# Designing a minibinder against a TIGR02391 family protein

The binder covers a mostly helical surface of a TIGR02391 family protein from Pseudomonadota, where nonpolar side chains are bordered by charged residues and loops. No affinity has been measured here: every structure and outcome is a prediction.

Target sequence: MFEATKGIAERIRNLSGLTADGGELITKAFLGQSPVLAIGSLTTDSEKSEQKGLANLLIGLFGAVRNPLAHTPKAVWHITEQDALDILTLISLLHRKIDHVRTIT

Starting binder, 78 residues: NKEEEYREVLRLFSQFMVYLVLVAGEDVEELLSQYSDFKSNPKNFEKAVEFLRKIAENEDPDALEFLEEIVKKYKELL

Every replacement is made in the binder, and each design is built from and compared with the best design so far.

## L10N/V23Y

In the binder's first helix, Leu10 grazes target Glu81 and Val23 has no consistent partner. The pair is predicted to impair binding. Asn10 still grazes Glu81 and Tyr23 meets target Arg66, but binder Tyr19 loses target Lys74. The bulky ring may disturb the fit, though neither replacement is tested alone.

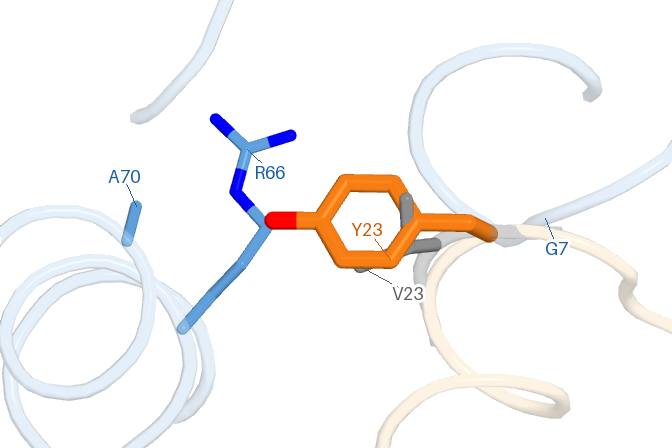
V23Y near target Gly7, Arg66 and Ala70, with the old binder overlaid on the new pose (old side chain gray, new orange, target blue). Only one of the repeated predictions is pictured each time, with dashes for its possible hydrogen bonds; the discussion ignores those that don't recur across predictions.

## M17A/F66M

Met17 in the first helix rests against target Leu88, and Phe66 in the fourth against target Lys74. The calculation favors this design, which becomes the best so far. Ala17 only brushes Leu88, while Met66 keeps Lys74. Binder Val18 gains target Ile79, and binder Glu26 forms a salt bridge with target Lys6. Less bulk may let the binder settle, but the credit cannot be divided.

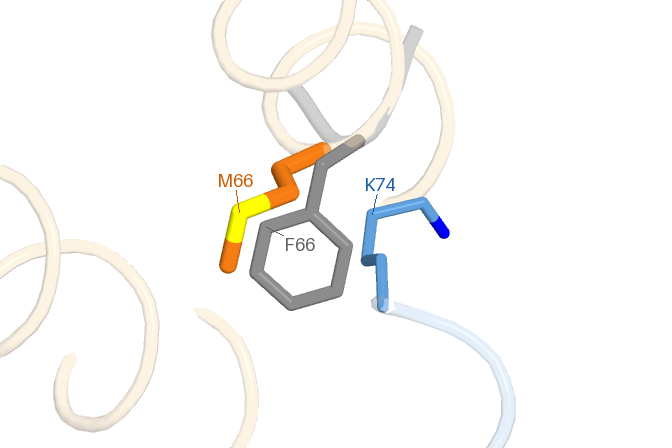
F66M beside target Lys74.

## R11S

Arg11, in the first helix, hydrogen-bonds to target His78 and the Ile79 backbone, and leans on Thr80 and Glu81. Serine is predicted to be strongly deleterious. It scarcely reaches these residues, and the newly gained Val18 and Glu26 contacts disappear. It is probably too short, and brings no positive charge toward Glu81.

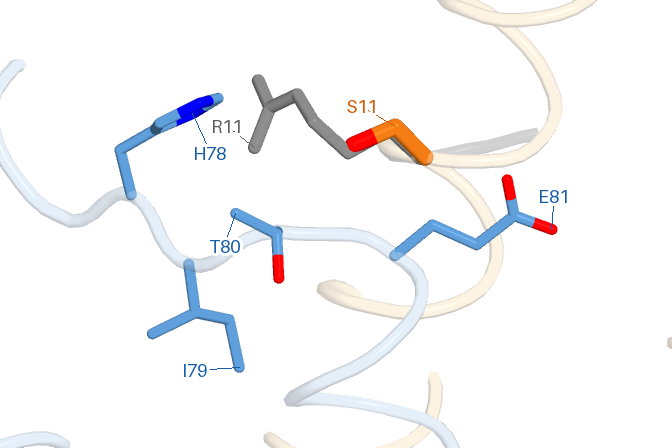
R11S with target His78, Ile79, Thr80 and Glu81.

## V23A

Val23 now touches target Ala70. Trimming it is expected to hurt considerably. The binder repositions, with Ala23 making a backbone hydrogen bond to target Gly7, while binder Arg11, Val18 and Glu26 each lose a contact. Valine's branches may help seat the first helix.

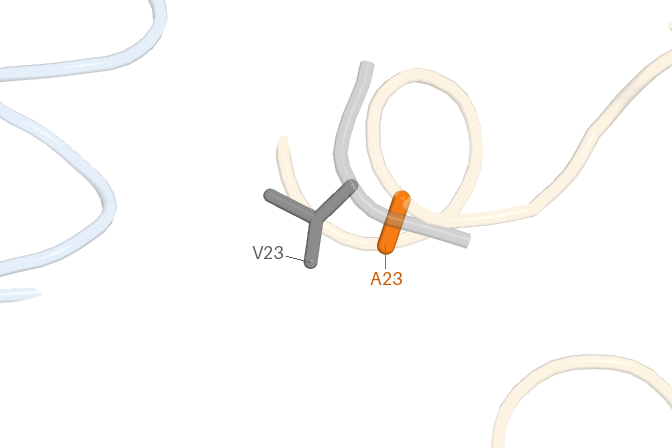
V23A, with the old binder overlaid on the new pose and no target residue close enough to draw.

## S14A/V71I

Ser14, in the first helix, lightly touches target Glu81, Ala84 and Leu88; Val71, in the fourth, has no regular partner. The calculation heavily disfavors the pair. Ala14 no longer brushes Glu81, and Ile71 stays off the target. Salt bridges appear elsewhere, but binder Gly25 and Glu26 release target Gly7 and Lys6. This design cannot separate the two replacements.

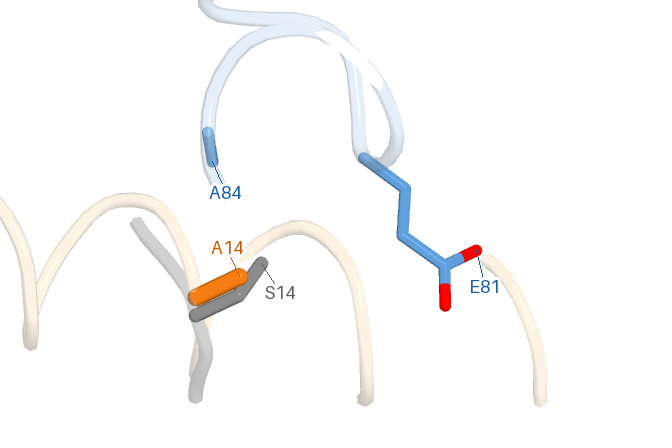
S14A near target Glu81 and Ala84.

## Q15G/Y19K

In the first helix, Gln15 hydrogen-bonds to the backbone of target Trp77 and Ile79, while Tyr19 lies against target Leu69. Replacing both is predicted to impair binding severely. The binder moves, and Lys19 contacts target Leu69, Trp77 and the Ala75 backbone. Gly15 cannot make glutamine's side-chain bonds and may loosen the helix, although losing the tyrosine could also matter.

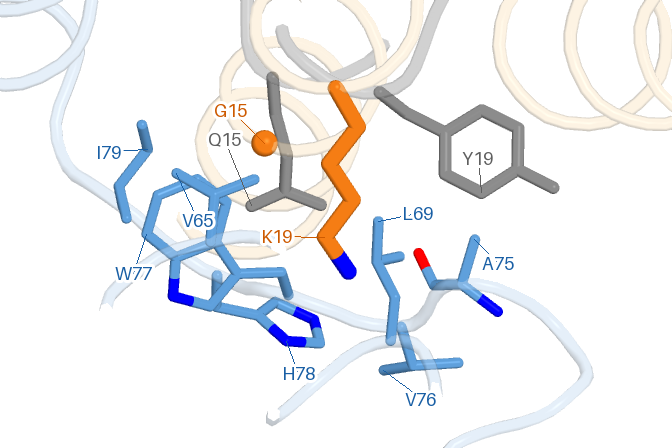
Q15G/Y19K with target Leu69, Ala75, Trp77 and Ile79 among the surrounding residues.

## Y35H

From the second helix, Tyr35 hydrogen-bonds to target Glu81 and covers Leu85. Histidine is expected to hurt badly, and the complex can no longer be modelled reliably. The shorter ring probably cannot serve both partners.

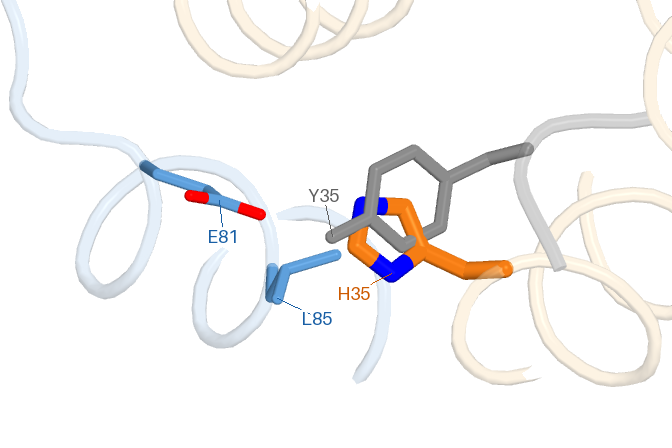
Y35H beside target Glu81 and Leu85.

## V18E

Val18, in the first helix, nestles among target Leu69, Trp77, Ile79, Ala84, Ile87 and Leu88. Glutamate is strongly disfavored by the calculation, which finds no trustworthy placement for the binder. Burying a charge among nonpolar groups is the likely cost.

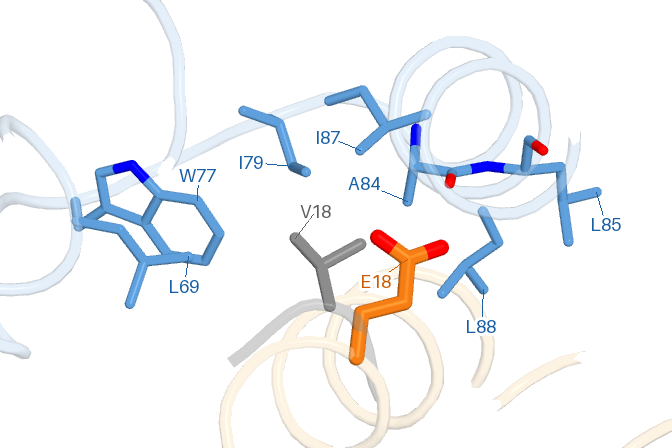
V18E overlaid on the earlier pose, amid target residues including Trp77, Ile87 and Leu88.

## G25A/E65K

Gly25, in the loop after the first helix, shares a backbone hydrogen bond with target Gly7; Glu65, in the fourth helix, has no lasting contact. Together the replacements are predicted to be highly deleterious. Lys65 finds no partner, while Ala25 bonds to target Lys6 instead. Binder Glu26 loses its salt bridge, and binder Leu22 and Val28 lose nonpolar contacts. The turn may need glycine's flexibility, though the charge reversal could contribute.

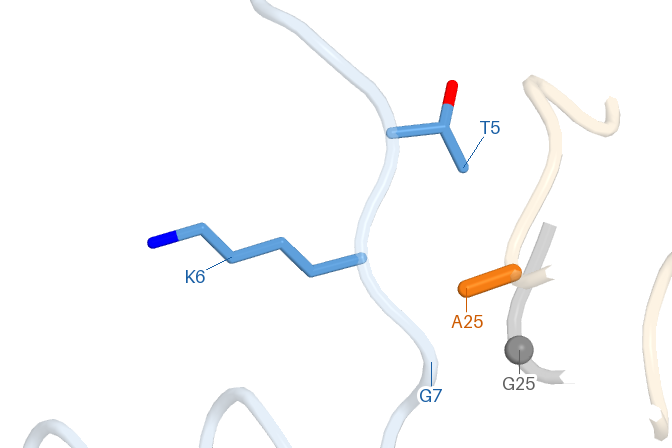
G25A next to target Thr5, Lys6 and Gly7.

## R11K

Arg11 lies along target residues His78 to Glu81, hydrogen-bonding to His78 and Ile79. Lysine is predicted to improve binding, making this the best design so far. Lys11 keeps only Glu81, which binder Lys39 releases, but binder Leu12 and Phe16 gain target Trp77, and binder Gln15 gains Val76. Unlike serine, lysine retains reach and charge, and its slimmer tip may permit closer packing around Trp77.

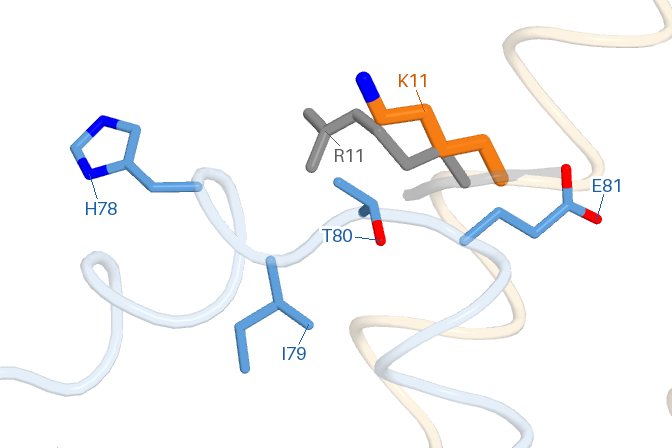
R11K with target His78, Ile79, Thr80 and Glu81.

## E30R/E59A

Neither Glu30 in the second helix nor Glu59 in the third regularly touches the target. Their replacement is predicted to be neutral and is not kept. Arg30 merely skims target Glu3 and Ala59 stays clear, suggesting both positions are peripheral.

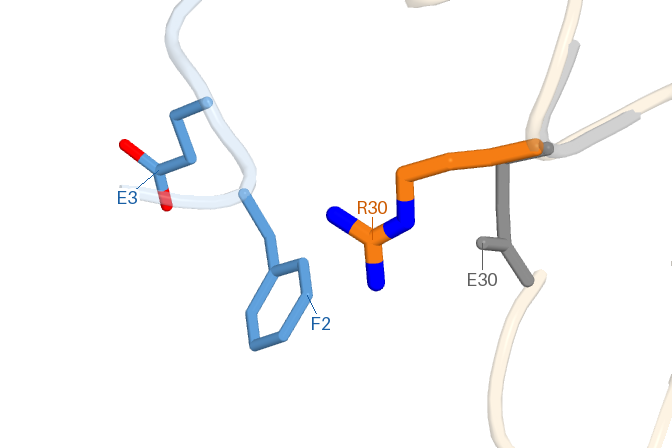
E30R near target Phe2 and Glu3.

## L12E/E29D

Leu12 in the first helix contacts target Trp77, and Glu29 in the second hydrogen-bonds to target Ser92. The calculation sees little difference, so the best design so far stands. Glu12 still lies against Trp77, perhaps through its methylene groups, and Asp29 still reaches Ser92.

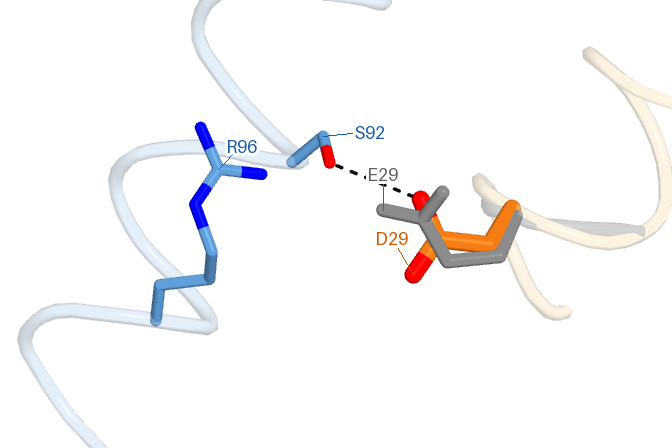
E29D near target Ser92 and Arg96.

## S14A

Ser14 makes only glancing contact with target Glu81, Ala84, Leu85 and Leu88. Alanine alone is expected to hurt greatly, leaving no dependable model of the complex. It may therefore also account for the S14A/V71I result, but such faint contacts do not explain the hydroxyl's importance.

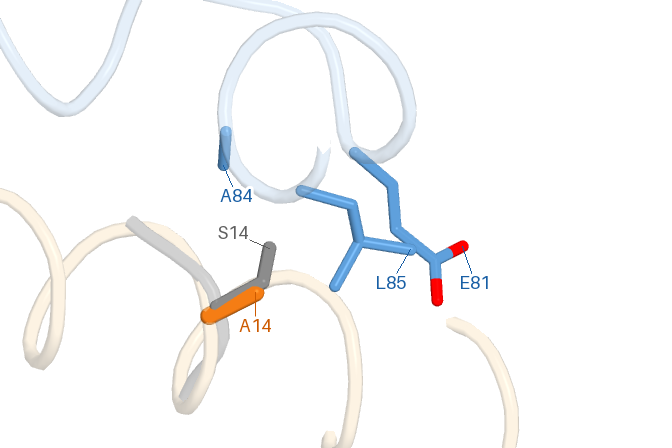
S14A with target Glu81, Ala84 and Leu85.

## L32M

Leu32, in the second helix, sits against target Leu88. Methionine is predicted to leave binding essentially unchanged and is not adopted. It keeps that contact, so a similarly sized nonpolar side chain seems sufficient.

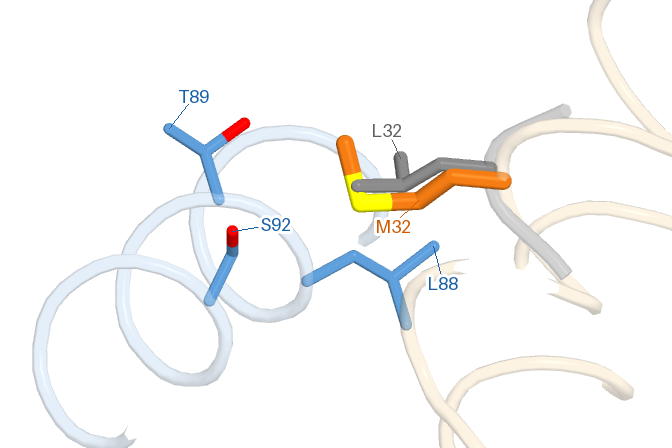
L32M near target Leu88, Thr89 and Ser92.

## F16L

Phe16, in the first helix, meets target Trp77. The calculation strongly disfavors leucine. Leu16 loses touch with the target, binder Ile70 also leaves Trp77, and binder Ala17 leaves Leu88. The broad aromatic ring probably supports the cluster around the tryptophan.

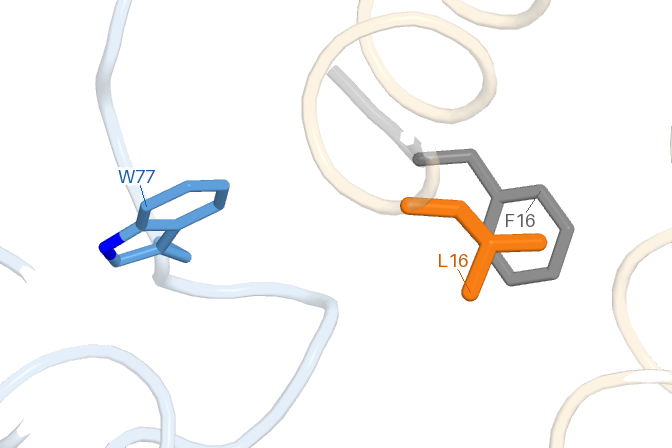
F16L beside target Trp77.

## L12E/F16L

Leu12 and Phe16 both lie against target Trp77. Changing them together is predicted to impair binding sharply. Neither new residue holds the target, and the binder slides, separating its Lys11 from target Glu81. Since L12E appeared tolerated alongside E29D, F16L is the likelier cause.

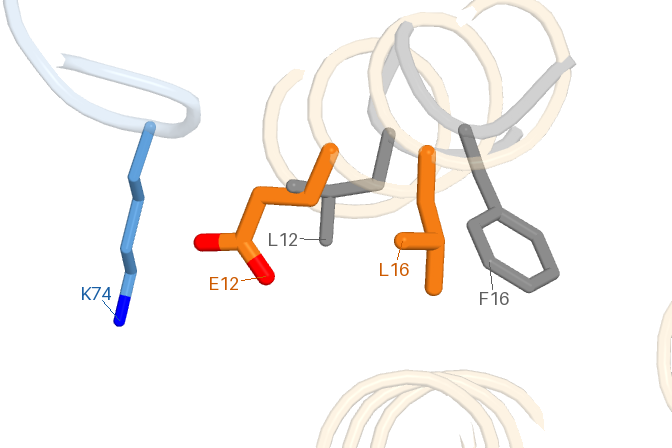
L12E/F16L near target Lys74, with the old binder overlaid on the new pose.

## V23A

With Lys11 in place, Val23 touches target Leu69 as well as Ala70. Alanine is again predicted to be very deleterious, and this time no reliable binding arrangement emerges. The repeated result suggests that valine's bulk is needed here.

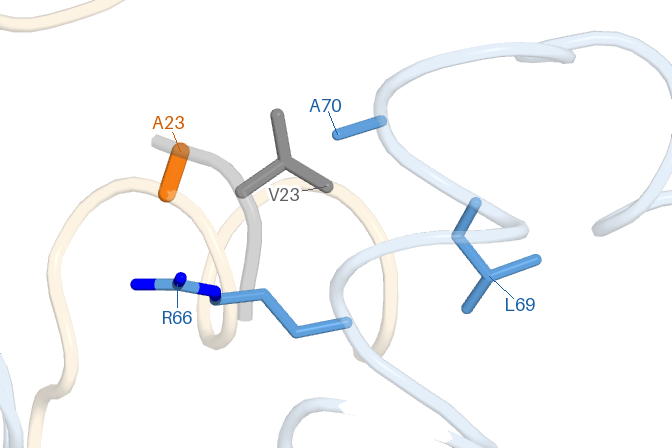
V23A with target Arg66, Leu69 and Ala70.

## The final design

The best design overall carries R11K/M17A/F66M. It is predicted to bind far better than the start, and its interface is modelled with confidence.

Final sequence: NKEEEYREVLKLFSQFAVYLVLVAGEDVEELLSQYSDFKSNPKNFEKAVEFLRKIAENEDPDALEMLEEIVKKYKELL

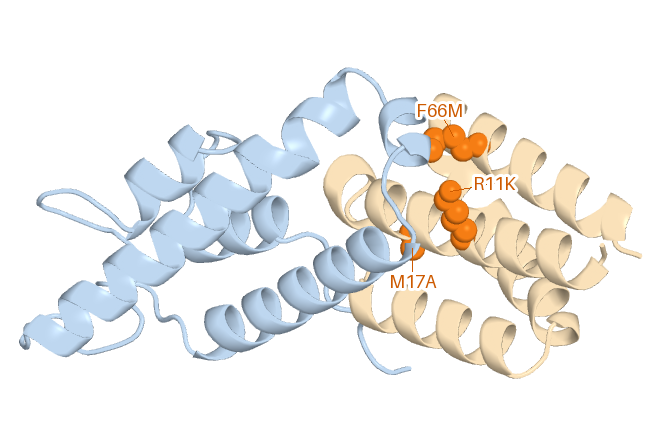
The final complex, with the target pale blue, the binder pale orange and the changed side chains as orange spheres.

## What this target wants

The predictions favor a nonpolar core: binder Val18, Val21, Leu22, Val28 and Leu32 against the surface around target Ile87, Leu88 and Ile91. Position 18 should avoid acidic side chains, while position 32 accepts methionine. Against target Leu69 and Ala70, binder position 23 prefers valine to alanine. Target Trp77 appears to want an aromatic ring at binder position 16, supported by Met66 and Ile70. Ala17 and Met66 are favored as a pair.

Around target Glu81, the predictions favor binder Lys11 over arginine and especially serine, Ser14 over alanine, and Tyr35 over histidine. Binder Gln15 and Gly25 bond to the target's backbone and seem worth keeping, although each was replaced only in a pair. Binder positions 12, 29, 30 and 59 appear more forgiving. Above all, the calculations argue against burying charge or shortening the side chains at binder positions 11, 14, 16, 23 and 35.